Q: A tryptophan sits on a strand of the target, a BrnT family toxin from Caulobacterales, and I have a 63-residue minibinder to pair with that protein.

The target sequence is: MKVGFDPGKDASNRAKHGLSLADADLGDWKAAFIALDDRRDYGEFRWYAYLPIDGRVHVAIYTERGDVTWMISLRRANAREVRKYDELRRR

The starting binder is: QSNLRLKDEGNYLIVTIKGGPEYTINKGQPSLETVRLIKKIRDLLSEKDKKIFWEKIKQINKQ

Folding the sequences together gives this model.
Amino acid sequence: MKVGFDPGKDASNRAKHGLSLADADLGDWKAAFIALDDRRDYGEFRWYAYLPIDGRVHVAIYTERGDVTWMISLRRANAREVRKYDELRRR
Amino acid sequence: QSNLRLKDEGNYLIVTIKGGPEYTINKGQPSLETVRLIKKIRDLLSEKDKKIFWEKIKQINKQ
Repeated sequence: MKVGFDPGKDASNRAKHGLSLADADLGDWKAAFIALDDRRDYGEFRWYAYLPIDGRVHVAIYTERGDVTWMISLRRANAREVRKYDELRRR
Repeated sequence: QSNLRLKDEGNYLIVTIKGGPEYTINKGQPSLETVRLIKKIRDLLSEKDKKIFWEKIKQINKQ
């Protein structure tokens, strides 16, 4: 897949979460659960995904720009989010 | 008037833009393909119609 991001956002994400936004390309998007991020009107559609990367569930915030998955943030899922992912997988 | 027509048809949302093609959005769990289609449709809409479309997608996502 094609992954893009702002270098400044990538630096911030690494500082906050210990992950590069580029790591989303390693994710298992076929196993991801994607939902609209409707917390406010961003002027564009934003999406969040429970995304497995190397067997660990992550939370990705992203938008689409053409055929590029434009990453905004990426972090490891907390225990509640892992349980939610496991619940969604059983459906 | 709005050039956007939205029709709920079971598990699908049918999107028609006046003078343009018809698009079909699956209402189920979004895939990357569905997300990209939603972006494509939004980019074709007037600012007024973008807001209408946003509210509809938000409604579907909560189901």

How are substitutions judged?

A: Every structure and effect on binding here comes from computation, with nothing measured. Each step alters the current lead, the best binder so far, and is compared with it.

Q: What would you expect Lys58Arg + Asn61Phe to do to binding?

A: Probably strengthen it, so the pair becomes the current lead. The starting binder has no reliably modelled position on the target. Now Arg58, in the binder's second helix, lies against target Leu36 and Asp38, forming a salt bridge with the latter, while Phe61 hydrogen-bonds to that leucine, backbone to backbone. Neither substitution can be credited alone.

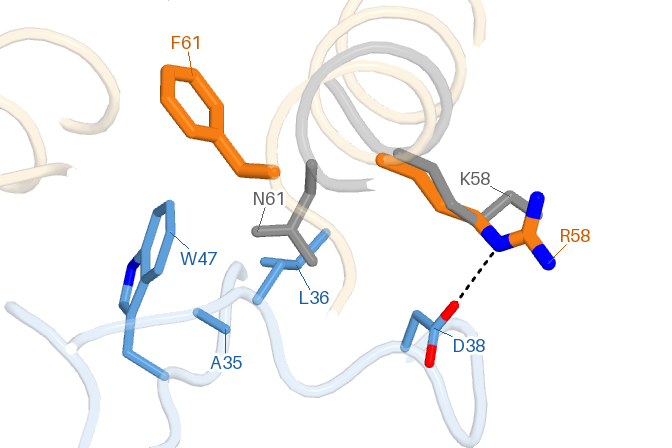
Lys58Arg + Asn61Phe, with old side chains gray, new ones orange, and target residues, including Leu36, Asp38 and Trp47, blue. In every panel, a dashed line is a polar contact in that particular model; some don't hold up in repeat predictions, and the text doesn't count them.

Q: How would you categorise Leu32Pro + Arg36Lys: affinity-enhancing, reducing or neutral?

A: Affinity-enhancing, by prediction, and both carry forward. In the first helix, Pro32 keeps leucine's contact with target Trp29 but trades Met1 and Tyr62 for Ile34, while binder Val35 picks up that tyrosine. Lys36, like arginine, forms a salt bridge with target Glu64 and a hydrogen bond to Thr69. The repacking may explain the gain.

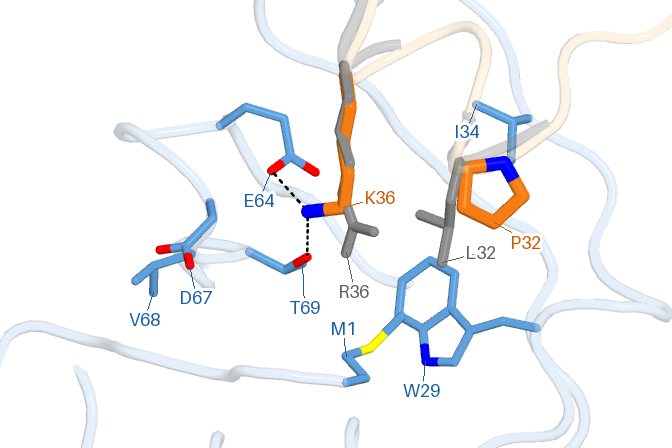
Leu32Pro + Arg36Lys beside target Trp29, Ile34, Glu64 and Thr69.

Q: Does Gln29Ile impair binding?

A: Yes, predicted binding is impaired, so Gln29 stays. Either loop residue touches target Phe33, but isoleucine's nonpolar side chain cannot replace glutamine's hydrogen bond to the target's Ile34 backbone. Binder Lys36 also loses its bond to target Thr69.

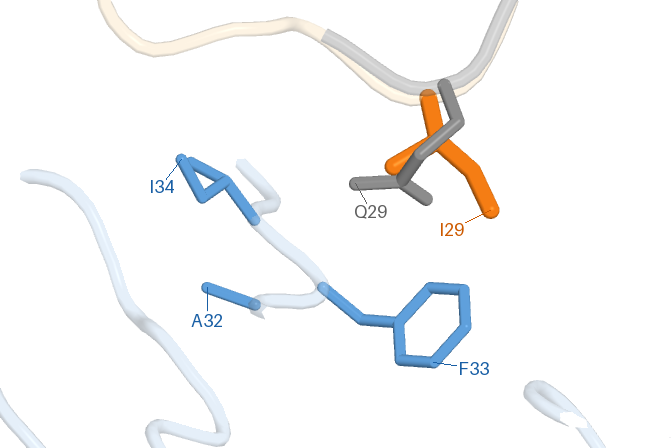
Gln29Ile beside target Ala32, Phe33 and Ile34.

Q: Is binding impaired by Ile38Trp?

A: Yes, severely in the prediction, and it is dropped. Ile38, in the first helix, rests against target Phe45 and Trp47. With tryptophan, the binder cannot be placed reliably, perhaps because the large ring crowds those aromatics.

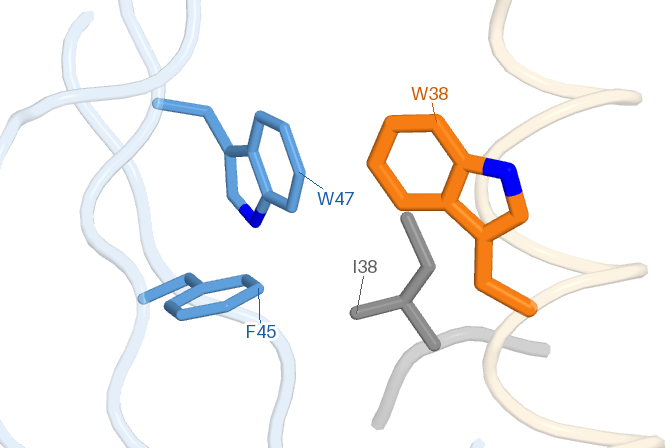
Ile38Trp with target Phe45 and Trp47.

Q: What should Gln29Phe + Ile38Phe do to binding?

A: I expect them to weaken it greatly, and neither is kept. The old residues meet target Phe33, Ile34, Phe45 and Trp47, whereas the variant has no dependable docking. Bulk at binder position 38 is again a suspect, though the loop substitution may contribute.

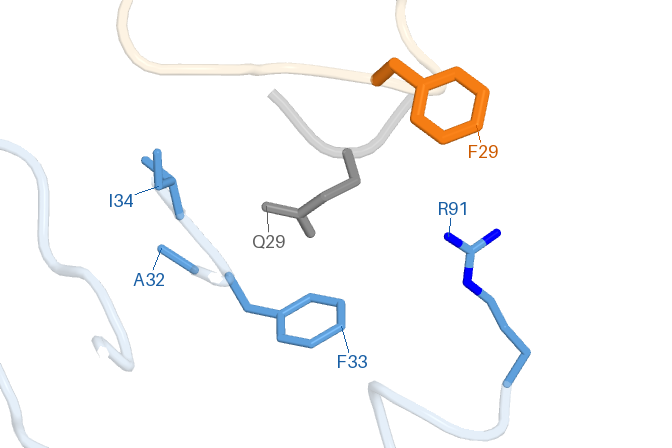
Gln29Phe, overlaid on the earlier design's pose, near target Phe33 and Ile34.

Q: Which category fits Pro32Ala + Phe61Tyr + Gln63Asn?

A: Roughly affinity-neutral, as computed, so the current lead stands. Ala32 loses target Trp29 and only grazes Ile34. Tyr61 just brushes target Leu36 and Trp47, where phenylalanine has a backbone bond and packing, respectively. At the binder's tail, Asn63 keeps contact with target Tyr48 and adds a hydrogen bond to it, possibly offsetting those losses.

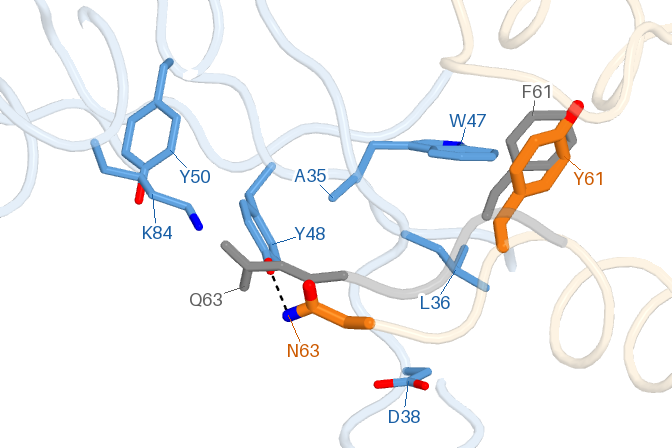
Phe61Tyr + Gln63Asn near target Leu36, Trp47 and Tyr48.

Q: Does Pro30Leu + Val35Pro impair binding?

A: Yes, modelled binding suffers, and both are dropped. Leu30, in the loop, adds target Trp47 to its Ile34 contact, but Pro35 keeps only Trp47, losing valine's contacts with target Tyr62 and Glu64. Binder Gln29 loses its hydrogen bond too. Proline lacks a backbone amide hydrogen and may distort the first helix here.

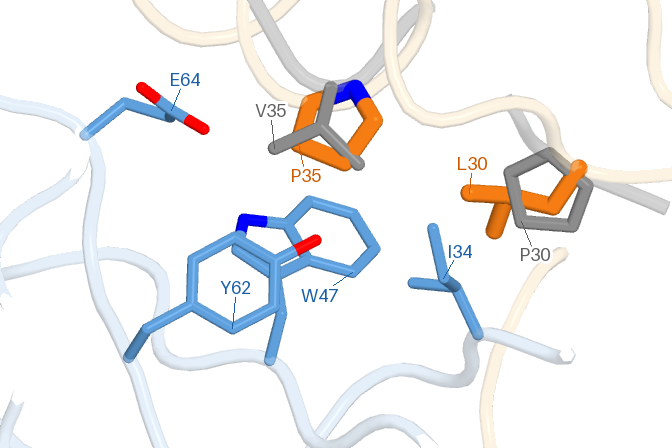
Pro30Leu + Val35Pro among target Ile34, Trp47, Tyr62 and Glu64.

Q: Is binding impaired by Arg42Trp?

A: Not at all; it is predicted to improve, and Trp42 joins the current lead. At this first-helix position, arginine touches target Phe45 and hydrogen-bonds to the Gly43 backbone. Tryptophan retains only the Phe45 contact, suggesting that its broad aromatic face is worth more than that bond.

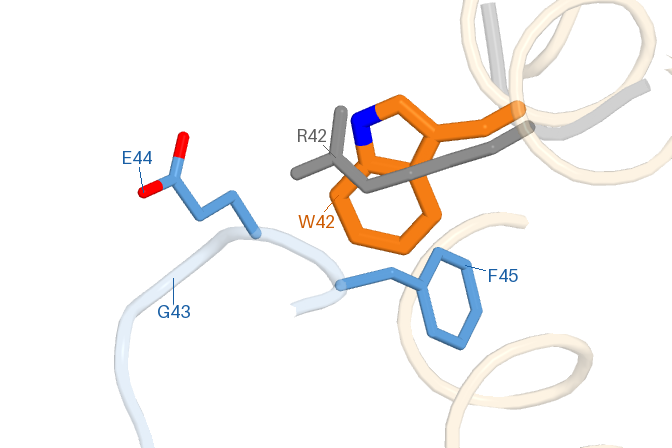
Arg42Trp beside target Gly43, Glu44 and Phe45.

Q: What do you expect from Val35Ser?

A: Stronger predicted binding, so it is kept. Serine preserves valine's contacts with target Trp47, Tyr62 and Glu64 and adds hydrogen bonds to the tyrosine and glutamate. A small hydroxyl-bearing side chain seems to suit this spot, where aromatic and polar groups meet. Binder Pro32 also gains target Met1, and binder Lys36 bonds to the target's Asp67 backbone.

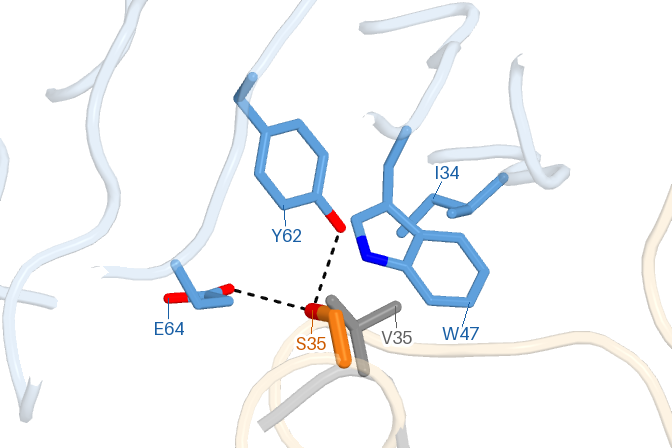
Val35Ser with target Trp47, Tyr62 and Glu64.

Q: How would you class Ser35Trp + Lys36His?

A: Strongly affinity-reducing in the model, and neither is retained. The variant has no trustworthy placement. Tryptophan may overfill serine's space by target Tyr62, while histidine, shorter and mostly uncharged, is a poor substitute in lysine's salt bridge with target Glu64.

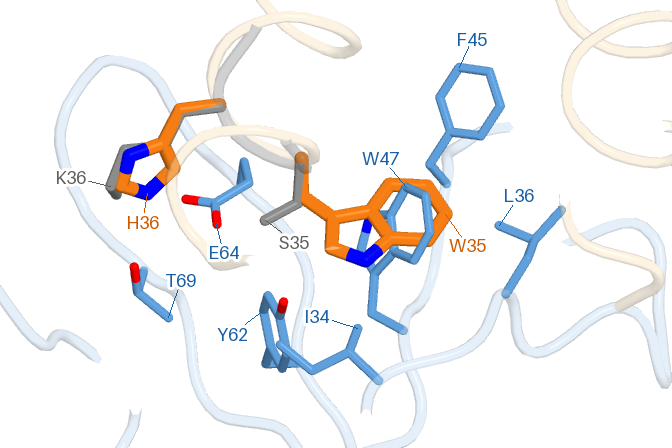
Ser35Trp + Lys36His, overlaid on the earlier design's pose, near target Trp47, Tyr62, Glu64 and Thr69.

Q: Does Gln29Ile + Lys36His impair binding?

A: Yes, computed binding weakens, so the current lead is unchanged. Ile29 loses glutamine's hold on target Phe33 and Ile34. His36 touches target Asp67 but gives up the Glu64 salt bridge and the hydrogen bonds to Asp67 and Thr69. A new contact between binder Lys51 and target Tyr42 apparently cannot compensate.

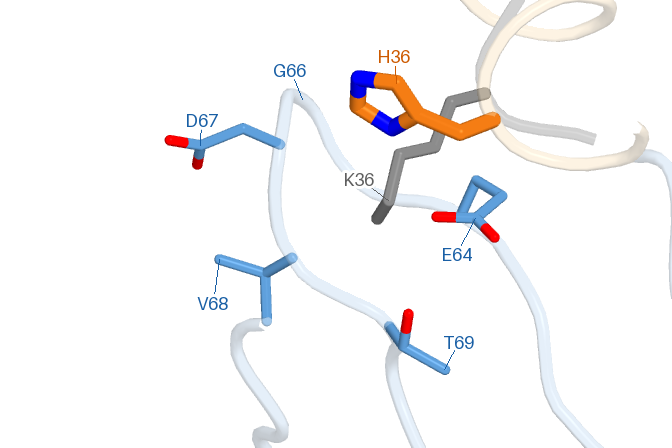
Lys36His near target Glu64, Asp67 and Thr69.

Q: Is binding impaired by Pro30Leu alone?

A: Yes, it is predicted to be, and leucine is set aside. It reaches beyond target Ile34 to Ala35 and Trp47, but binder Gln29 loses its target contacts and binder Phe61 comes off that tryptophan. Extra local packing seems to come at a cost elsewhere.

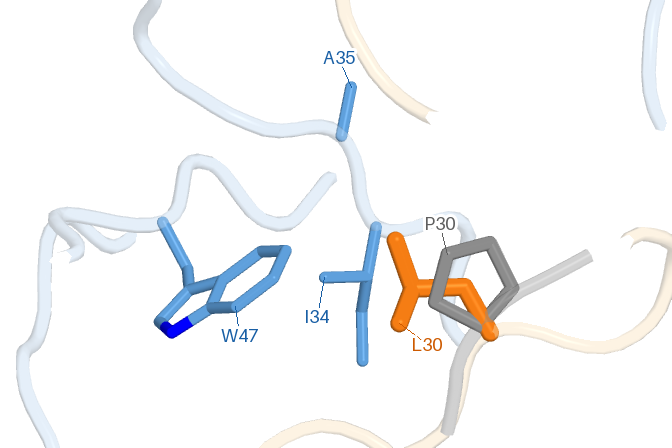
Pro30Leu beside target Ile34, Ala35 and Trp47.

Q: What would Pro30His + Pro32Tyr + Ile57Val do to binding?

A: I expect them to strengthen it, and all carry forward. His30 still touches target Ile34 and adds a bond between their backbones. Tyr32 keeps target Met1 and Trp29, leaves Ile34, and reaches Tyr62 and Thr69, hydrogen-bonding to the threonine. In the second helix, Val57 adds target Trp47 to Phe45, and binder Trp54 gains target Leu36. Together these apparently outweigh the loss of binder Gln29's contacts and Ser35's bond to target Glu64.

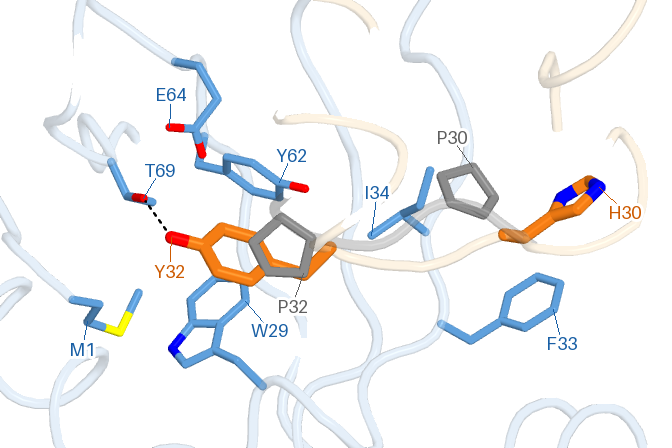
Pro30His + Pro32Tyr among target Met1, Trp29, Ile34, Tyr62 and Thr69.

Q: How would you categorise Ser35Pro + Phe53Met?

A: Sharply affinity-reducing, by prediction, so both are discarded. Pro35 touches target Ile34 and Trp47 but loses the Tyr62 hydrogen bond, and Met53, in the second helix, loses phenylalanine's contact with target Phe45. Binder Tyr32 trades target Tyr62 and Thr69 for Lys30. Binder Lys36 regains bonds to target Glu64 and Thr69, evidently too little to compensate.

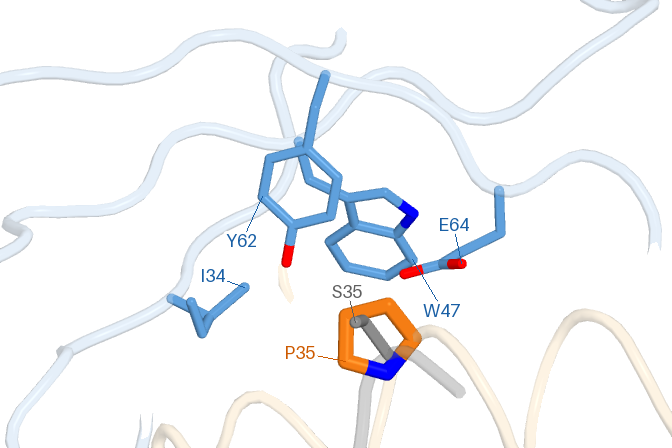
Ser35Pro near target Ile34, Trp47 and Tyr62.

Q: Does Ser35Glu impair binding?

A: Yes, modelled binding falls steeply, and serine stays. Glutamate retains the hydrogen bond to target Tyr62 but brings a negative charge close to target Glu64, so repulsion is a likely cause. Among other shifts, binder Tyr32 loses packing against target Thr69, although binder Lys36 regains its salt bridge.

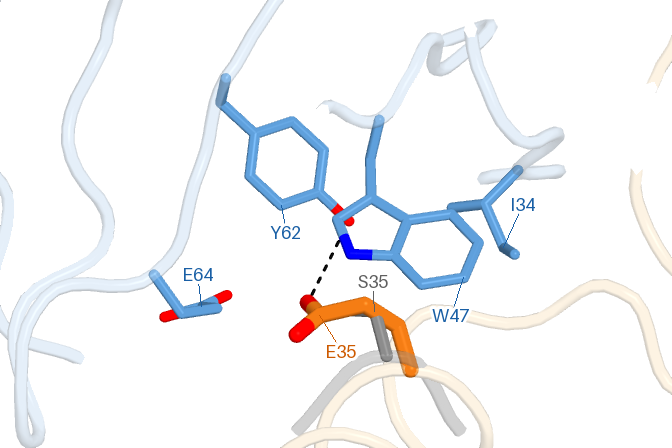
Ser35Glu with target Trp47, Tyr62 and Glu64.

Q: Is binding impaired by Ile38Val?

A: No, predicted binding is about the same, and the current lead keeps isoleucine. Valine is similarly branched and still meets target Phe45 and Trp47, so the extra carbon seems dispensable. Binder His30 gains a hydrogen bond to the target's Ile34 backbone without clear benefit.

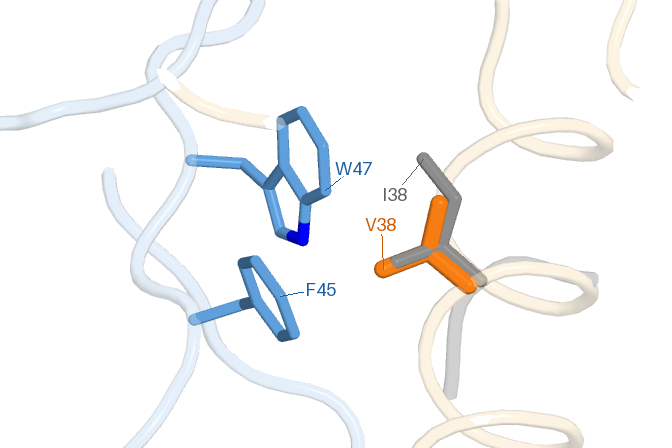
Ile38Val beside target Phe45 and Trp47.

Q: What do you expect of Lys36Ala + Val57Ile + Phe61Tyr?

A: Weaker computed binding, so none is kept. Ala36 scarcely reaches target Glu64, which lysine lies against, and Ile57 keeps target Phe45 but loses Trp47. Tyr61 preserves phenylalanine's contacts. The lost packing may be responsible, despite gains such as binder Ser35's renewed bond to target Glu64.

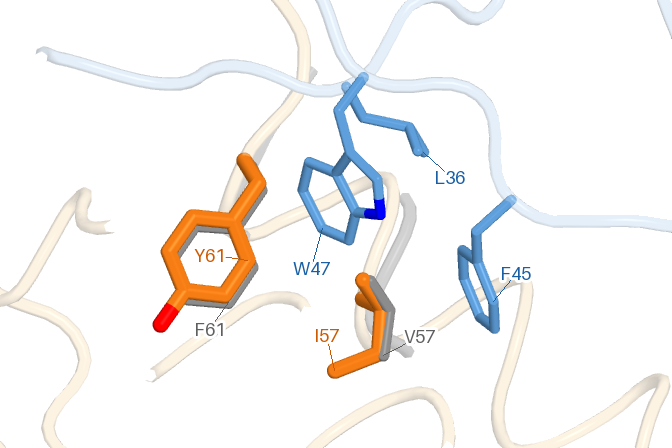
Val57Ile + Phe61Tyr near target Leu36, Phe45 and Trp47.

Q: Is Ser31Asp + Ile38Val affinity-enhancing, reducing or neutral?

A: About neutral in the prediction, and neither is adopted. In the loop, Asp31 skims target Ala32 and Ile34 as lightly as serine does, while Val38 maintains the contacts with target Phe45 and Trp47.

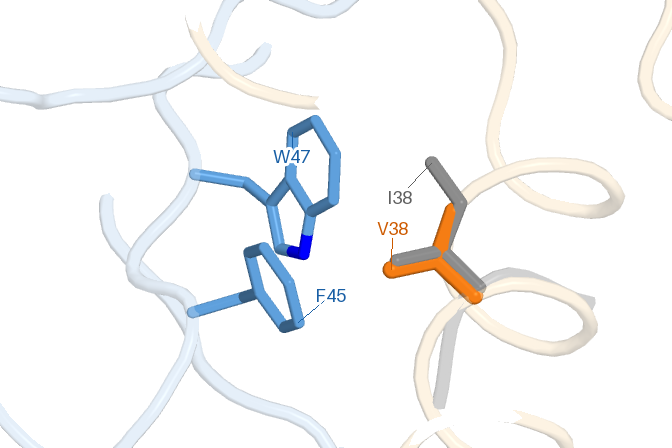
Ile38Val with target Phe45 and Trp47.

Q: Which design comes out best overall?

A: The current lead, whose predicted binding is far better than the start's and whose interface is confidently modelled. It carries Pro30His + Leu32Tyr + Val35Ser + Arg36Lys + Arg42Trp + Ile57Val + Lys58Arg + Asn61Phe.

Its sequence is: QSNLRLKDEGNYLIVTIKGGPEYTINKGQHSYETSKLIKKIWDLLSEKDKKIFWEKVRQIFKQ

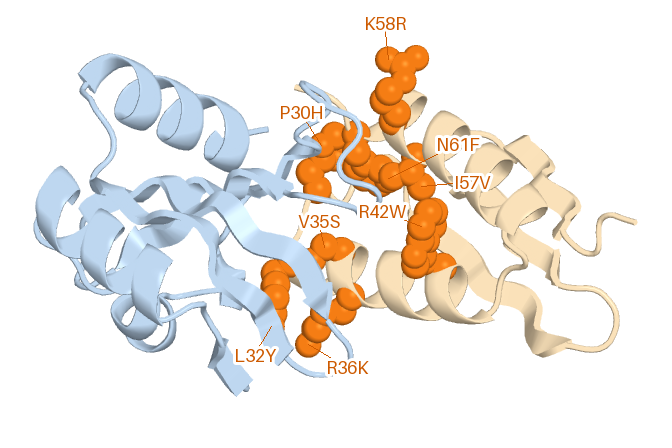
The whole final complex, with the target pale blue, the binder pale orange and side chains that differ from the start as orange spheres.

Q: What does this target want from a binder?

A: The predictions favor hydrophobic cover over target Phe45 and Trp47, supplied by branched aliphatic residues at binder positions 38 and 57 and aromatics at 42, 53, 54 and 61. Binder His30 and Phe61 make backbone bonds to the target strand at Ile34 and Leu36. Around target Tyr62, the favored arrangement has tyrosine at binder position 32 and a small hydrogen-bonding serine at 35. Positive side chains meet the acidic residues: binder Arg58 at target Asp38, and binder Lys36 and Lys39 at target Glu64. Of the retained substitutions, only Arg42Trp and Val35Ser show a benefit in isolation.

The predictions argue against tryptophan at binder position 38, glutamate at 35, leucine at 30 and isoleucine at 29. From combined substitutions only, they also discourage phenylalanine at 38, proline or tryptophan at 35, and giving up the positive charge at 36.